# Side-chain replacements in a minibinder against SLD5

The target is the DNA replication complex GINS protein SLD5 from Digenea, possibly a single domain of it: MDAPLAPDLEEIIGGSDEENEADTELLTPAELLKRLVKVWQNEKVAPELLGAHPDLLSLVQDETDRLEAQAKSLPAGDLRAQIKRLQVERIRYMISDYMRTRVSKVEQFAEHILAEERARPDTEPPHLTAEEFLFAKSYTNSIKEYLKSVIVSRLPANMQTVKDEDLAFHPSPHSYVFCRALSRVSSVVVDEPSGGESQSRTVSLTLEPGEQHLLPYSAIKQHVESGNVILI

The starting design is a helical minibinder of 83 residues: SKSAFEEFLDILDEDDEELEKTVKKVQGSPRKFENFLMRVVLAADTPEDIRQAIRILKRMKKMALPKYREDVQIFLDHAESLQ

The site centres on the target's Phe133 and Leu134, hydrophobic residues on a helix that also carries Ala130, Lys137, Ser138 and Asn141. Nearby are the target's charged Glu117 and Arg118 and a loop containing Asp122 and Pro126. The binder meets this surface with helices 3 and 5.

All structures and binding effects described here are inferred by computation, and none is measured. Every replacement is in the binder, and each mutant is compared with the parent sequence, meaning the best design up to that point.

## 1. A4R, L42F, I74L

The binder's Leu42, on helix 3, packs against the target's Glu117, Arg118 and Phe133. Ile74 on helix 5 grazes the target's Leu134, while Ala4 on helix 1 makes no lasting contact.

The predicted effect is negative, and the starting design remains the parent. No reliable bound structure emerges, so the cause cannot be traced to a contact.

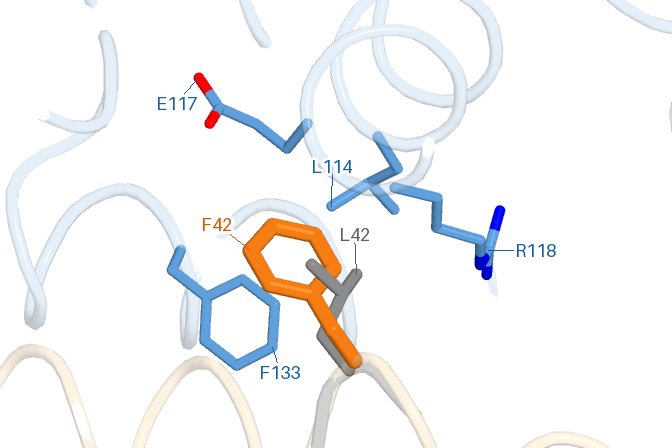
L42F, laid onto the parent's pose, beside the target's Leu114, Glu117, Arg118 and Phe133, with the old side chain gray, the new one orange and target residues blue. Only one of the repeated predictions is pictured each time, with dashes for its possible hydrogen bonds; the text follows the consensus of the predictions, so the two can differ.

## 2. F8L, L42F, I74L

The same replacements at Leu42 and Ile74 now accompany one at Phe8, a helix 1 residue with no stable target contact.

This mutant has a strongly negative predicted effect and no dependable pose. It differs from mutant 1 only in helix 1, which suggests that positions outside the starting interface can matter, perhaps through the binder's own packing.

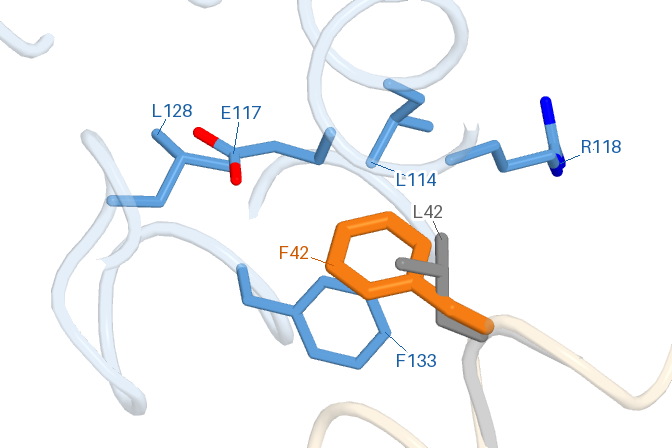
L42F, overlaid on the parent's pose, near the target's Glu117, Arg118, Leu128 and Phe133.

## 3. R31H, V41N, H78Y

On binder helix 3, Arg31 forms a salt bridge with the target's Asp55, and Val41 rests on its Phe133. His78 on helix 5 lies against the target's Leu134, Lys137 and Ser138.

Together, the replacements have a negative predicted effect. His31 touches the target's Pro54 instead of pairing with Asp55, Asn41 still meets Phe133, and Tyr78 retains only Lys137. The binder's Phe5 and Arg39 make new contacts with the target loop, but Arg39 loses its salt bridge to Asp122. Lost charge pairs and poorer cover of the hydrophobic patch may outweigh the gains.

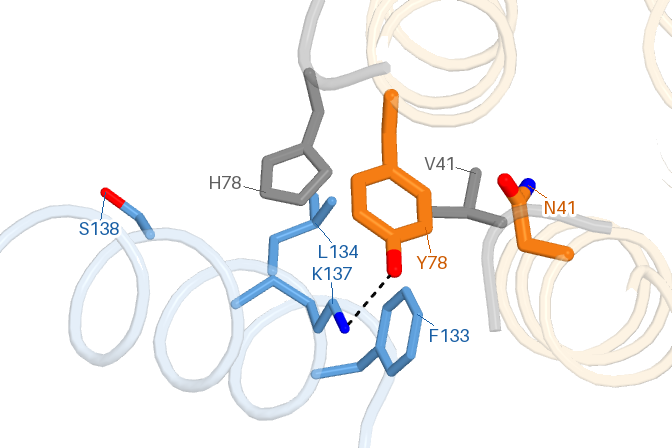
H78Y and V41N beside the target's Phe133, Leu134, Lys137 and Ser138.

## 4. R39Y, A44E, F75I

The binder's Arg39 on helix 3 pairs with the target's Asp122, and Ala44, in a loop, brushes its Lys137. Phe75 on helix 5 covers the target's Ala130, Phe133 and Leu134.

The prediction is strongly negative, and the mutant cannot be placed with confidence. Tyrosine cannot form the salt bridge, and isoleucine offers less surface than a phenyl ring, so either loss could contribute.

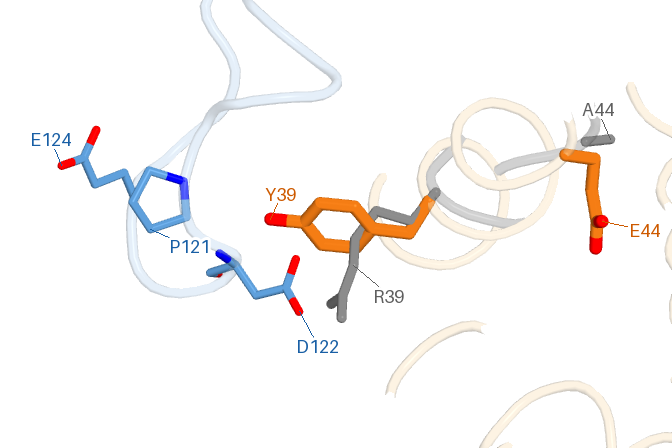
R39Y and A44E, overlaid on the parent's pose, with the target's Pro121, Asp122 and Glu124.

## 5. M38Y, R39Y, L42I

All these positions lie on binder helix 3. Met38 contacts the target's Pro126 and Phe133, Arg39 its Asp122, and Leu42 its Glu117, Arg118 and Phe133.

A large negative effect is predicted, with no settled binding mode. Adjacent tyrosines may crowd the target loop, while isoleucine, which branches close to the backbone, may fit differently against Phe133.

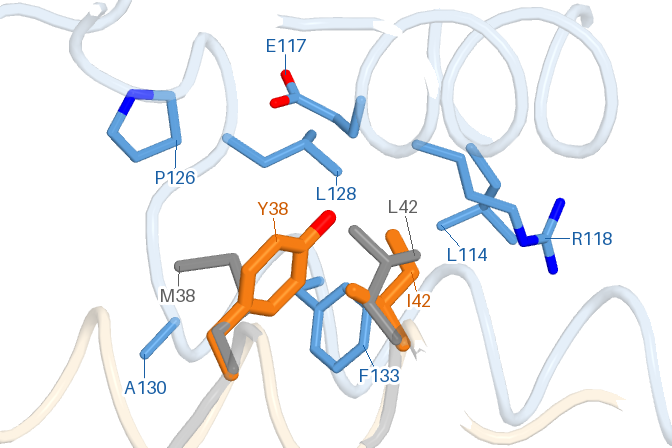
M38Y and L42I, overlaid on the parent's pose, near the target's Glu117, Arg118, Pro126 and Phe133.

## 6. V41K, L42M, L82R

The binder's Val41 and Leu42 both touch the target's Phe133. Leu82, at the end of helix 5, leans on the target's Asn141.

The predicted effect is sharply negative, and the pose is uncertain. Adding positive charges near a surface that already carries Arg118 and Lys137 is a plausible liability.

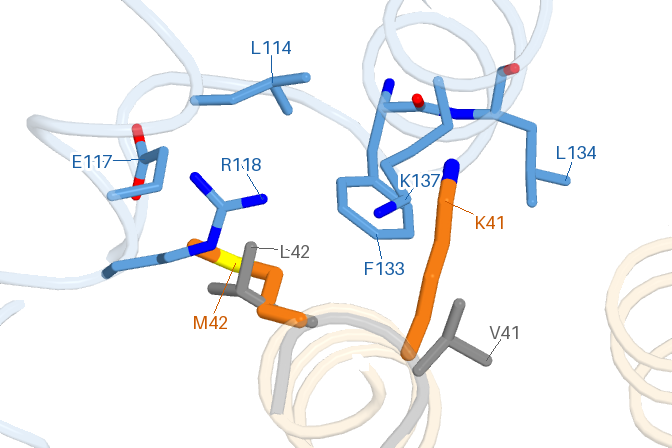
L42M and V41K, overlaid on the parent's pose, near the target's Arg118, Phe133, Leu134 and Lys137.

## 7. L42D, F75I, H78Q

Between them, the binder's Leu42, Phe75 and His78 cover the target's Phe133 and Leu134 and several residues around them.

Replacing them gives a strongly negative prediction without a credible complex. Aspartate would put a charge beside the target's Phe133 and Glu117, and both helix 5 positions lose a ring, probably leaving the patch poorly buried.

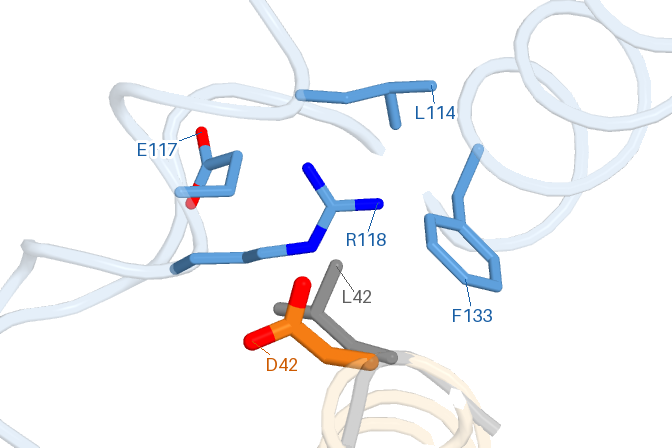
L42D, overlaid on the parent's pose, beside the target's Leu114, Glu117, Arg118 and Phe133.

## 8. M38R, L42F, L82E

The binder's Met38 lies on the target's Pro126 and Phe133, Leu42 on its Glu117, Arg118 and Phe133, and Leu82 on its Asn141.

The predicted effect is strongly positive, and this mutant becomes the parent sequence. In a shifted pose, Arg38 still packs on the target's Phe133 but adds a salt bridge to Glu117 and a hydrogen bond to the Leu128 backbone. Phe42 lies against Arg118 and Phe133, its backbone bonding to Lys137, and Glu82 hydrogen-bonds to Ser138. The binder's Arg31 and Arg39 give up their salt bridges.

Arginine seems well suited here because its long stem can cover a ring while its tip reaches polar partners. No replacement is tested alone, however, and L42F also appears in mutants 1 and 2, so its value may depend on context.

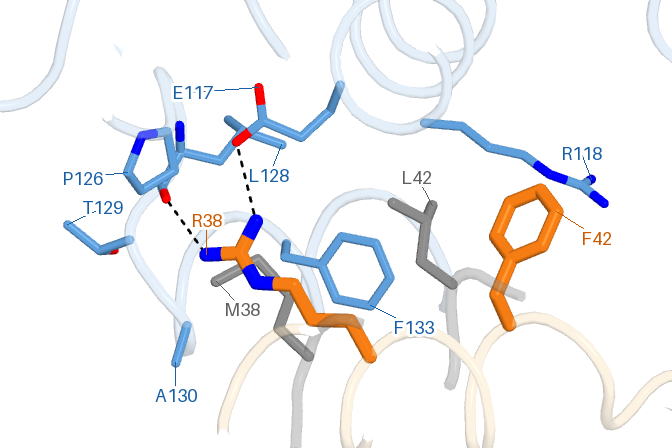
M38R and L42F beside the target's Glu117, Arg118, Leu128 and Phe133.

## 9. E20R, R38M, F42A

The binder's Glu20 on helix 2 has no regular target partner. Arg38 links the target's Glu117, Leu128 and Phe133, and Phe42 packs against Arg118 and Phe133.

Here the prediction is negative. The pose moves, Met38 returns to the target's Pro126 and Phe133, Ala42 reaches only Phe133, and Arg20 stays unengaged. Losing both the arginine's polar bonds and the ring's bulk is the likely cost.

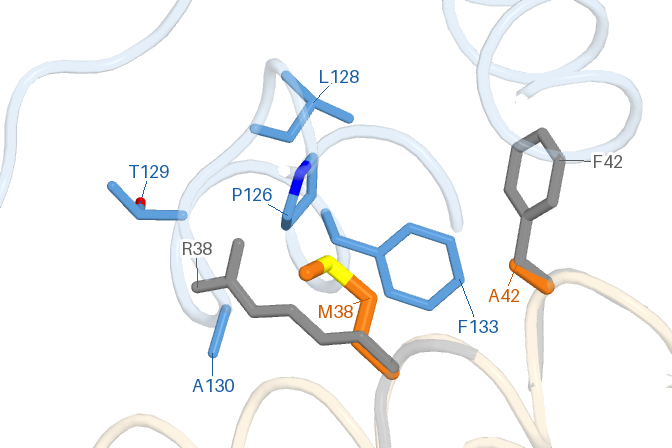
R38M and F42A, with the parent laid onto the new pose, near the target's Pro126, Leu128 and Phe133.

## 10. E34Y, R38F, F75L

Glu34 on binder helix 3 skims the target's Thr129 and Ala130. Arg38 pairs with its Glu117, and Phe75 spans its Ala130, Phe133 and Leu134.

The mutant yields a large negative predicted effect and no trustworthy structure. Phenylalanine at 38 cannot make arginine's polar bonds, and leucine may underfill position 75.

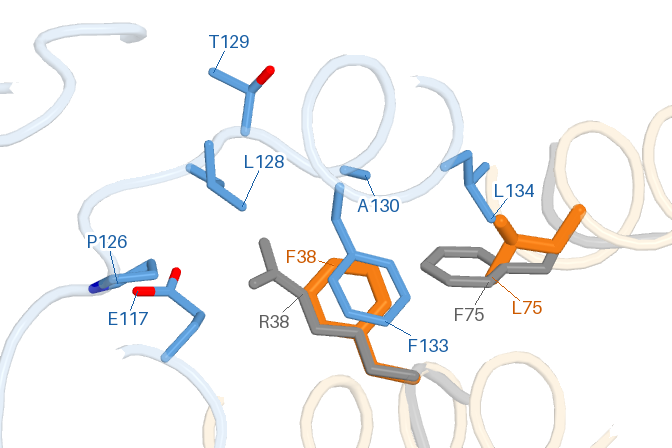
R38F and F75L, overlaid on the parent's pose, near the target's Glu117, Ala130, Phe133 and Leu134.

## 11. R38E, A44R, F75W

The binder's Arg38 faces the target's Glu117, Ala44 lightly touches its Lys137, and Phe75 sits on the hydrophobic patch.

Strongly negative is again the prediction, with the pose unresolved. Glu38 and Arg44 would each approach a like charge on the target, and tryptophan may be too large at 75.

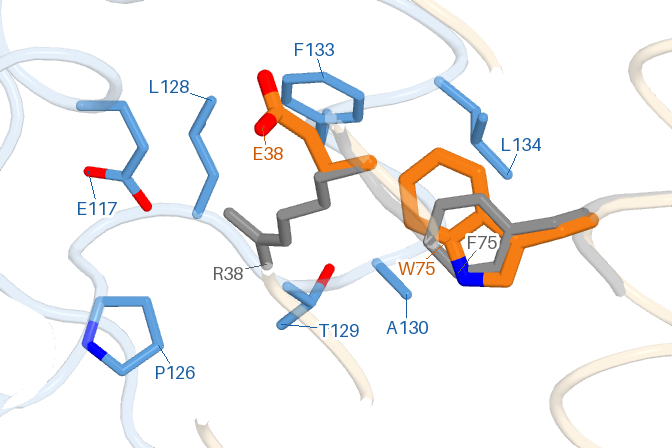
R38E and F75W, overlaid on the parent's pose, near the target's Glu117, Ala130, Phe133 and Leu134.

## 12. F42H, D45L, H78A

The binder's Phe42 contacts the target's Arg118 and Phe133, and Asp45, in a loop, forms a salt bridge with Lys137. His78 packs on the target's Leu134 and hydrogen-bonds to its backbone.

The predicted effect is heavily negative, and no convincing complex forms. The mutant presumably suffers from removing a charge pair while shrinking side chains that cover Phe133 and Leu134.

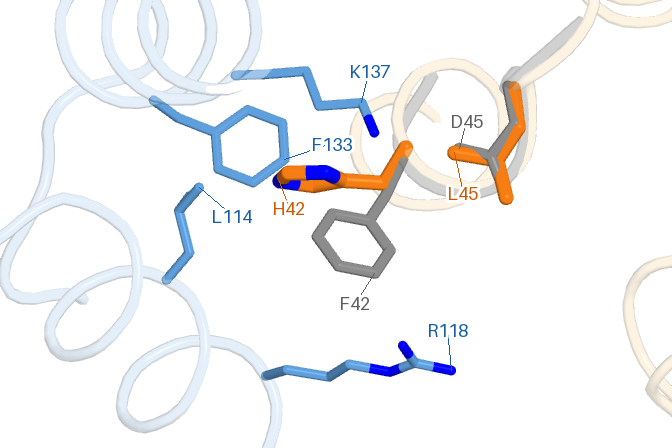
F42H and D45L, overlaid on the parent's pose, near the target's Leu114, Arg118, Phe133 and Lys137.

## 13. E34M, N35Y, I74L

On binder helix 3, Glu34 grazes the target's Thr129 and Ala130, and Asn35 hydrogen-bonds to its Asp122. Ile74 makes only marginal contact with the target's Glu131 and Leu134.

The net predicted effect is negative. Leu74 packs more fully, against the target's Ala130, Glu131 and Leu134, but Met34 scarcely reaches Ala130, and Tyr35 lies on Asp122 without the hydrogen bond. The pose shifts and the binder's Arg38 loses its bonds to Glu117 and Leu128, which may outweigh the added packing.

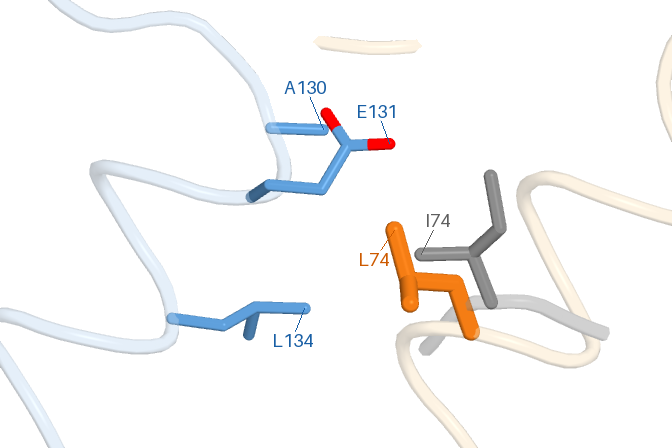
I74L beside the target's Ala130, Glu131 and Leu134.

## 14. R31I, E34L, N35K

The binder's Arg31 rests on the target's Pro126 and hydrogen-bonds to the Glu124 backbone. Glu34 lies at the edge of the target's Thr129 and Ala130, and Asn35 bonds to its Asp122.

A strongly negative effect is predicted, without a reliable pose. Isoleucine has no side-chain hydrogen-bond donor and lysine is longer than asparagine, so the hold on the target loop may be lost.

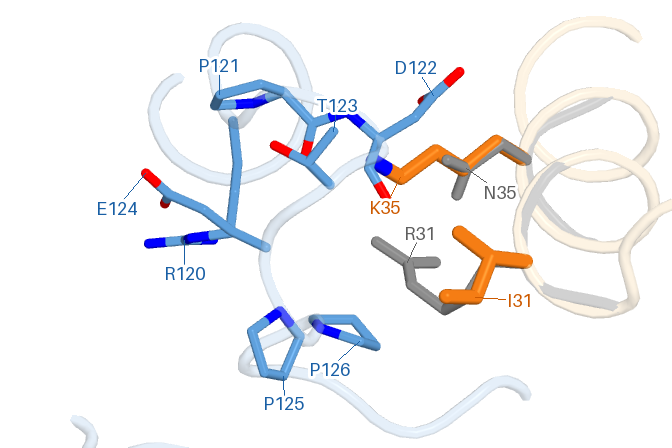
R31I and N35K, overlaid on the parent's pose, along the target loop from Arg120 to Pro126.

## 15. F8L, I74L, H78F

The binder's Phe8 has no persistent target contact. Ile74 brushes the target's Glu131 and Leu134, and His78 both packs on Leu134 and bonds to its backbone.

The predicted effect is positive, making this mutant the parent sequence. Leu74 packs against the target's Ala130, Glu131 and Leu134, and Phe78 against Leu134, Lys137 and Ser138. The target's N-terminal segment also joins the interface: the binder's Leu8 meets its Pro7 and Ile12, while Ala4, Ile11 and Thr22 add contacts with Ile12, Pro7 and Leu9, respectively.

The wider hydrophobic contact probably compensates for the loss of the binder's His78 hydrogen bond and its Phe42 and Asp45 bonds to Lys137. F8L and I74L also occur together in mutant 2, so they are not helpful in every setting.

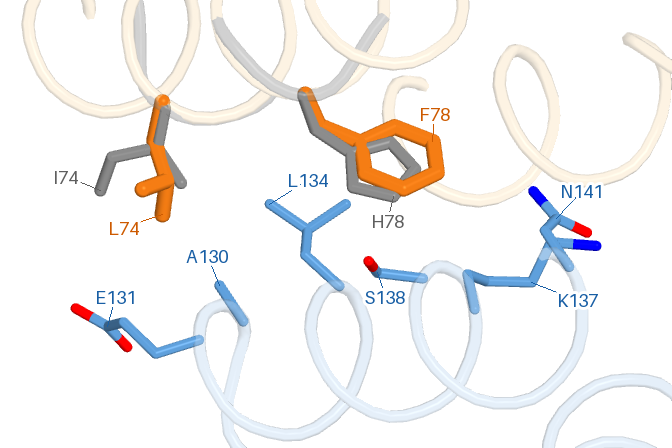
H78F and I74L, with the previous parent laid onto the new pose, near the target's Ala130, Glu131, Leu134, Lys137 and Ser138.

## 16. R31E, R38F, F75H

The binder's Arg31 now contacts the target's Glu19 and Pro125 and bonds to the backbones of Asn20 and Thr123. Arg38 bonds to the target's Glu117 and the Leu128 and Thr129 backbones, while Phe75 covers Ala130, Phe133 and Leu134.

The prediction is strongly negative, and the binder's placement is doubtful. Neither glutamate nor phenylalanine can donate the arginines' hydrogen bonds, and histidine is probably too polar for position 75.

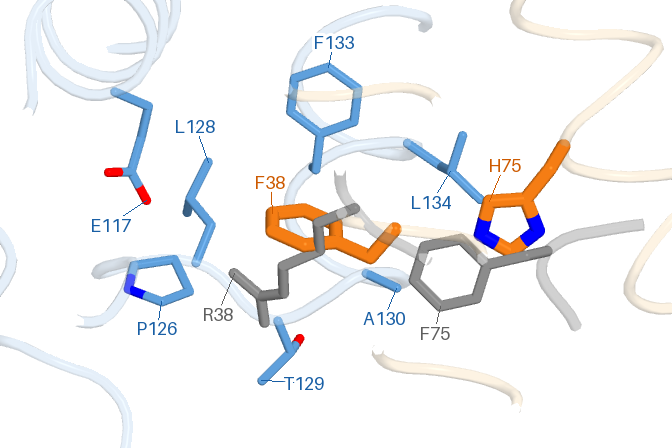
R38F and F75H near the target's Glu117, Leu128, Thr129, Phe133 and Leu134.

## 17. L8I, F42Y, E82Q

The binder's Leu8 touches the target's Pro7 and Ile12, Phe42 packs on its Leu114, Arg118 and Phe133, and Glu82 hydrogen-bonds to its Asn141.

The predicted effect is roughly neutral, and the parent is retained. The pose shifts, and binder helix 1 loses contacts with Pro7 and Ile12. Tyr42 packs only on Arg118, but its backbone bonds to Lys137, as does the side chain of the binder's Asp45. Gln82 keeps the Asn141 bond, suggesting that this contact needs no charge. Gains and losses may cancel, although the contacts alone do not explain the tie.

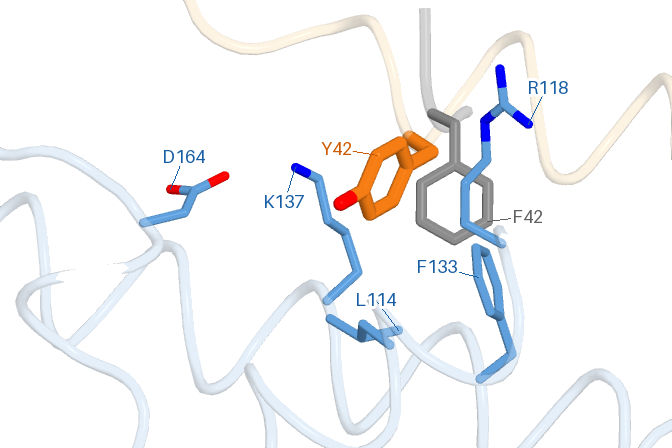
F42Y near the target's Leu114, Arg118, Phe133, Lys137 and Asp164.

## 18. F5E, R38P, F75G

Phe5 on binder helix 1 packs against the target's Ile12. Arg38 and Phe75 both contact the target's Phe133, with Arg38 also pairing with Glu117.

This combination has a large negative predicted effect and no well-defined pose. Proline and glycine tend to destabilize helices and here remove central side chains, while glutamate is an unlikely partner for Ile12.

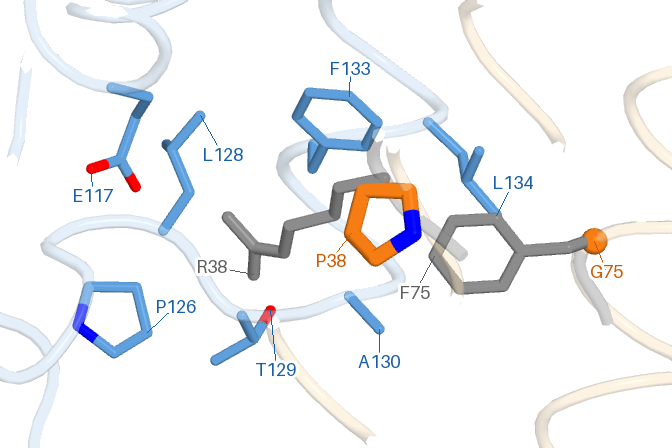
R38P and F75G, overlaid on the parent's pose, near the target's Glu117, Ala130, Phe133 and Leu134.

## The resulting design

The best design is mutant 15, which carries M38R, L42F and L82E together with F8L, I74L and H78F. Its predicted binding is far better than that of the starting design, and its interface is modelled with confidence.

Its sequence is: SKSAFEELLDILDEDDEELEKTVKKVQGSPRKFENFLRRVVFAADTPEDIRQAIRILKRMKKMALPKYREDVQLFLDFAESEQ

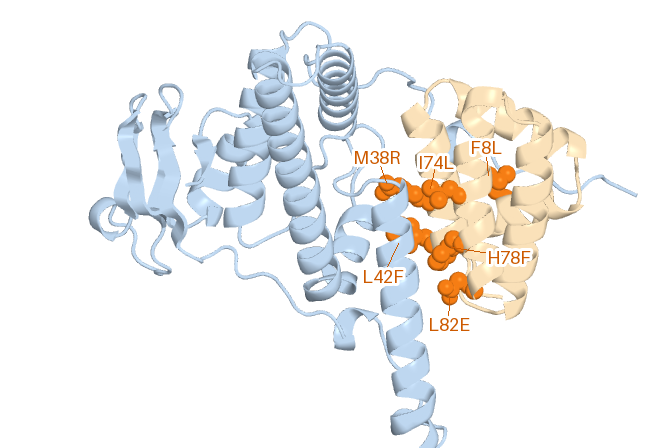
The whole final complex, with the target pale blue, the binder pale orange and side chains that differ from the start as orange spheres.

## What the target asks of a binder

The predictions favor hydrophobic cover over the target's Phe133 and Leu134, supplied by the binder's Val41, Phe42, Leu74, Phe75 and Phe78. Every mutant that replaces Phe75 fares much worse, although each carries other replacements too. Position 42 appears to suit an aromatic ring when Arg38 is present.

Around this patch, the predictions favor matched polar groups on the binder: Arg38 for the target's Glu117 and loop backbone, Arg31 and Asn35 for that loop, and glutamate or glutamine at 82 for Asn141. The final model also sets nonpolar residues from binder helices 1 to 3 against the target's Pro7, Leu9, Ile12 and Ile13, with the binder's Lys25 and Lys32 pairing with Glu10 and Asp17. The results of mutants 15 and 17 leave the importance of these N-terminal contacts uncertain.

The predictions disfavor combinations that put small or charged side chains at 41, 42 or 75, remove Arg38, face the target with like charges, or introduce proline or glycine into the interface helices. Since replacements are always made in groups, these preferences are best supported in combination.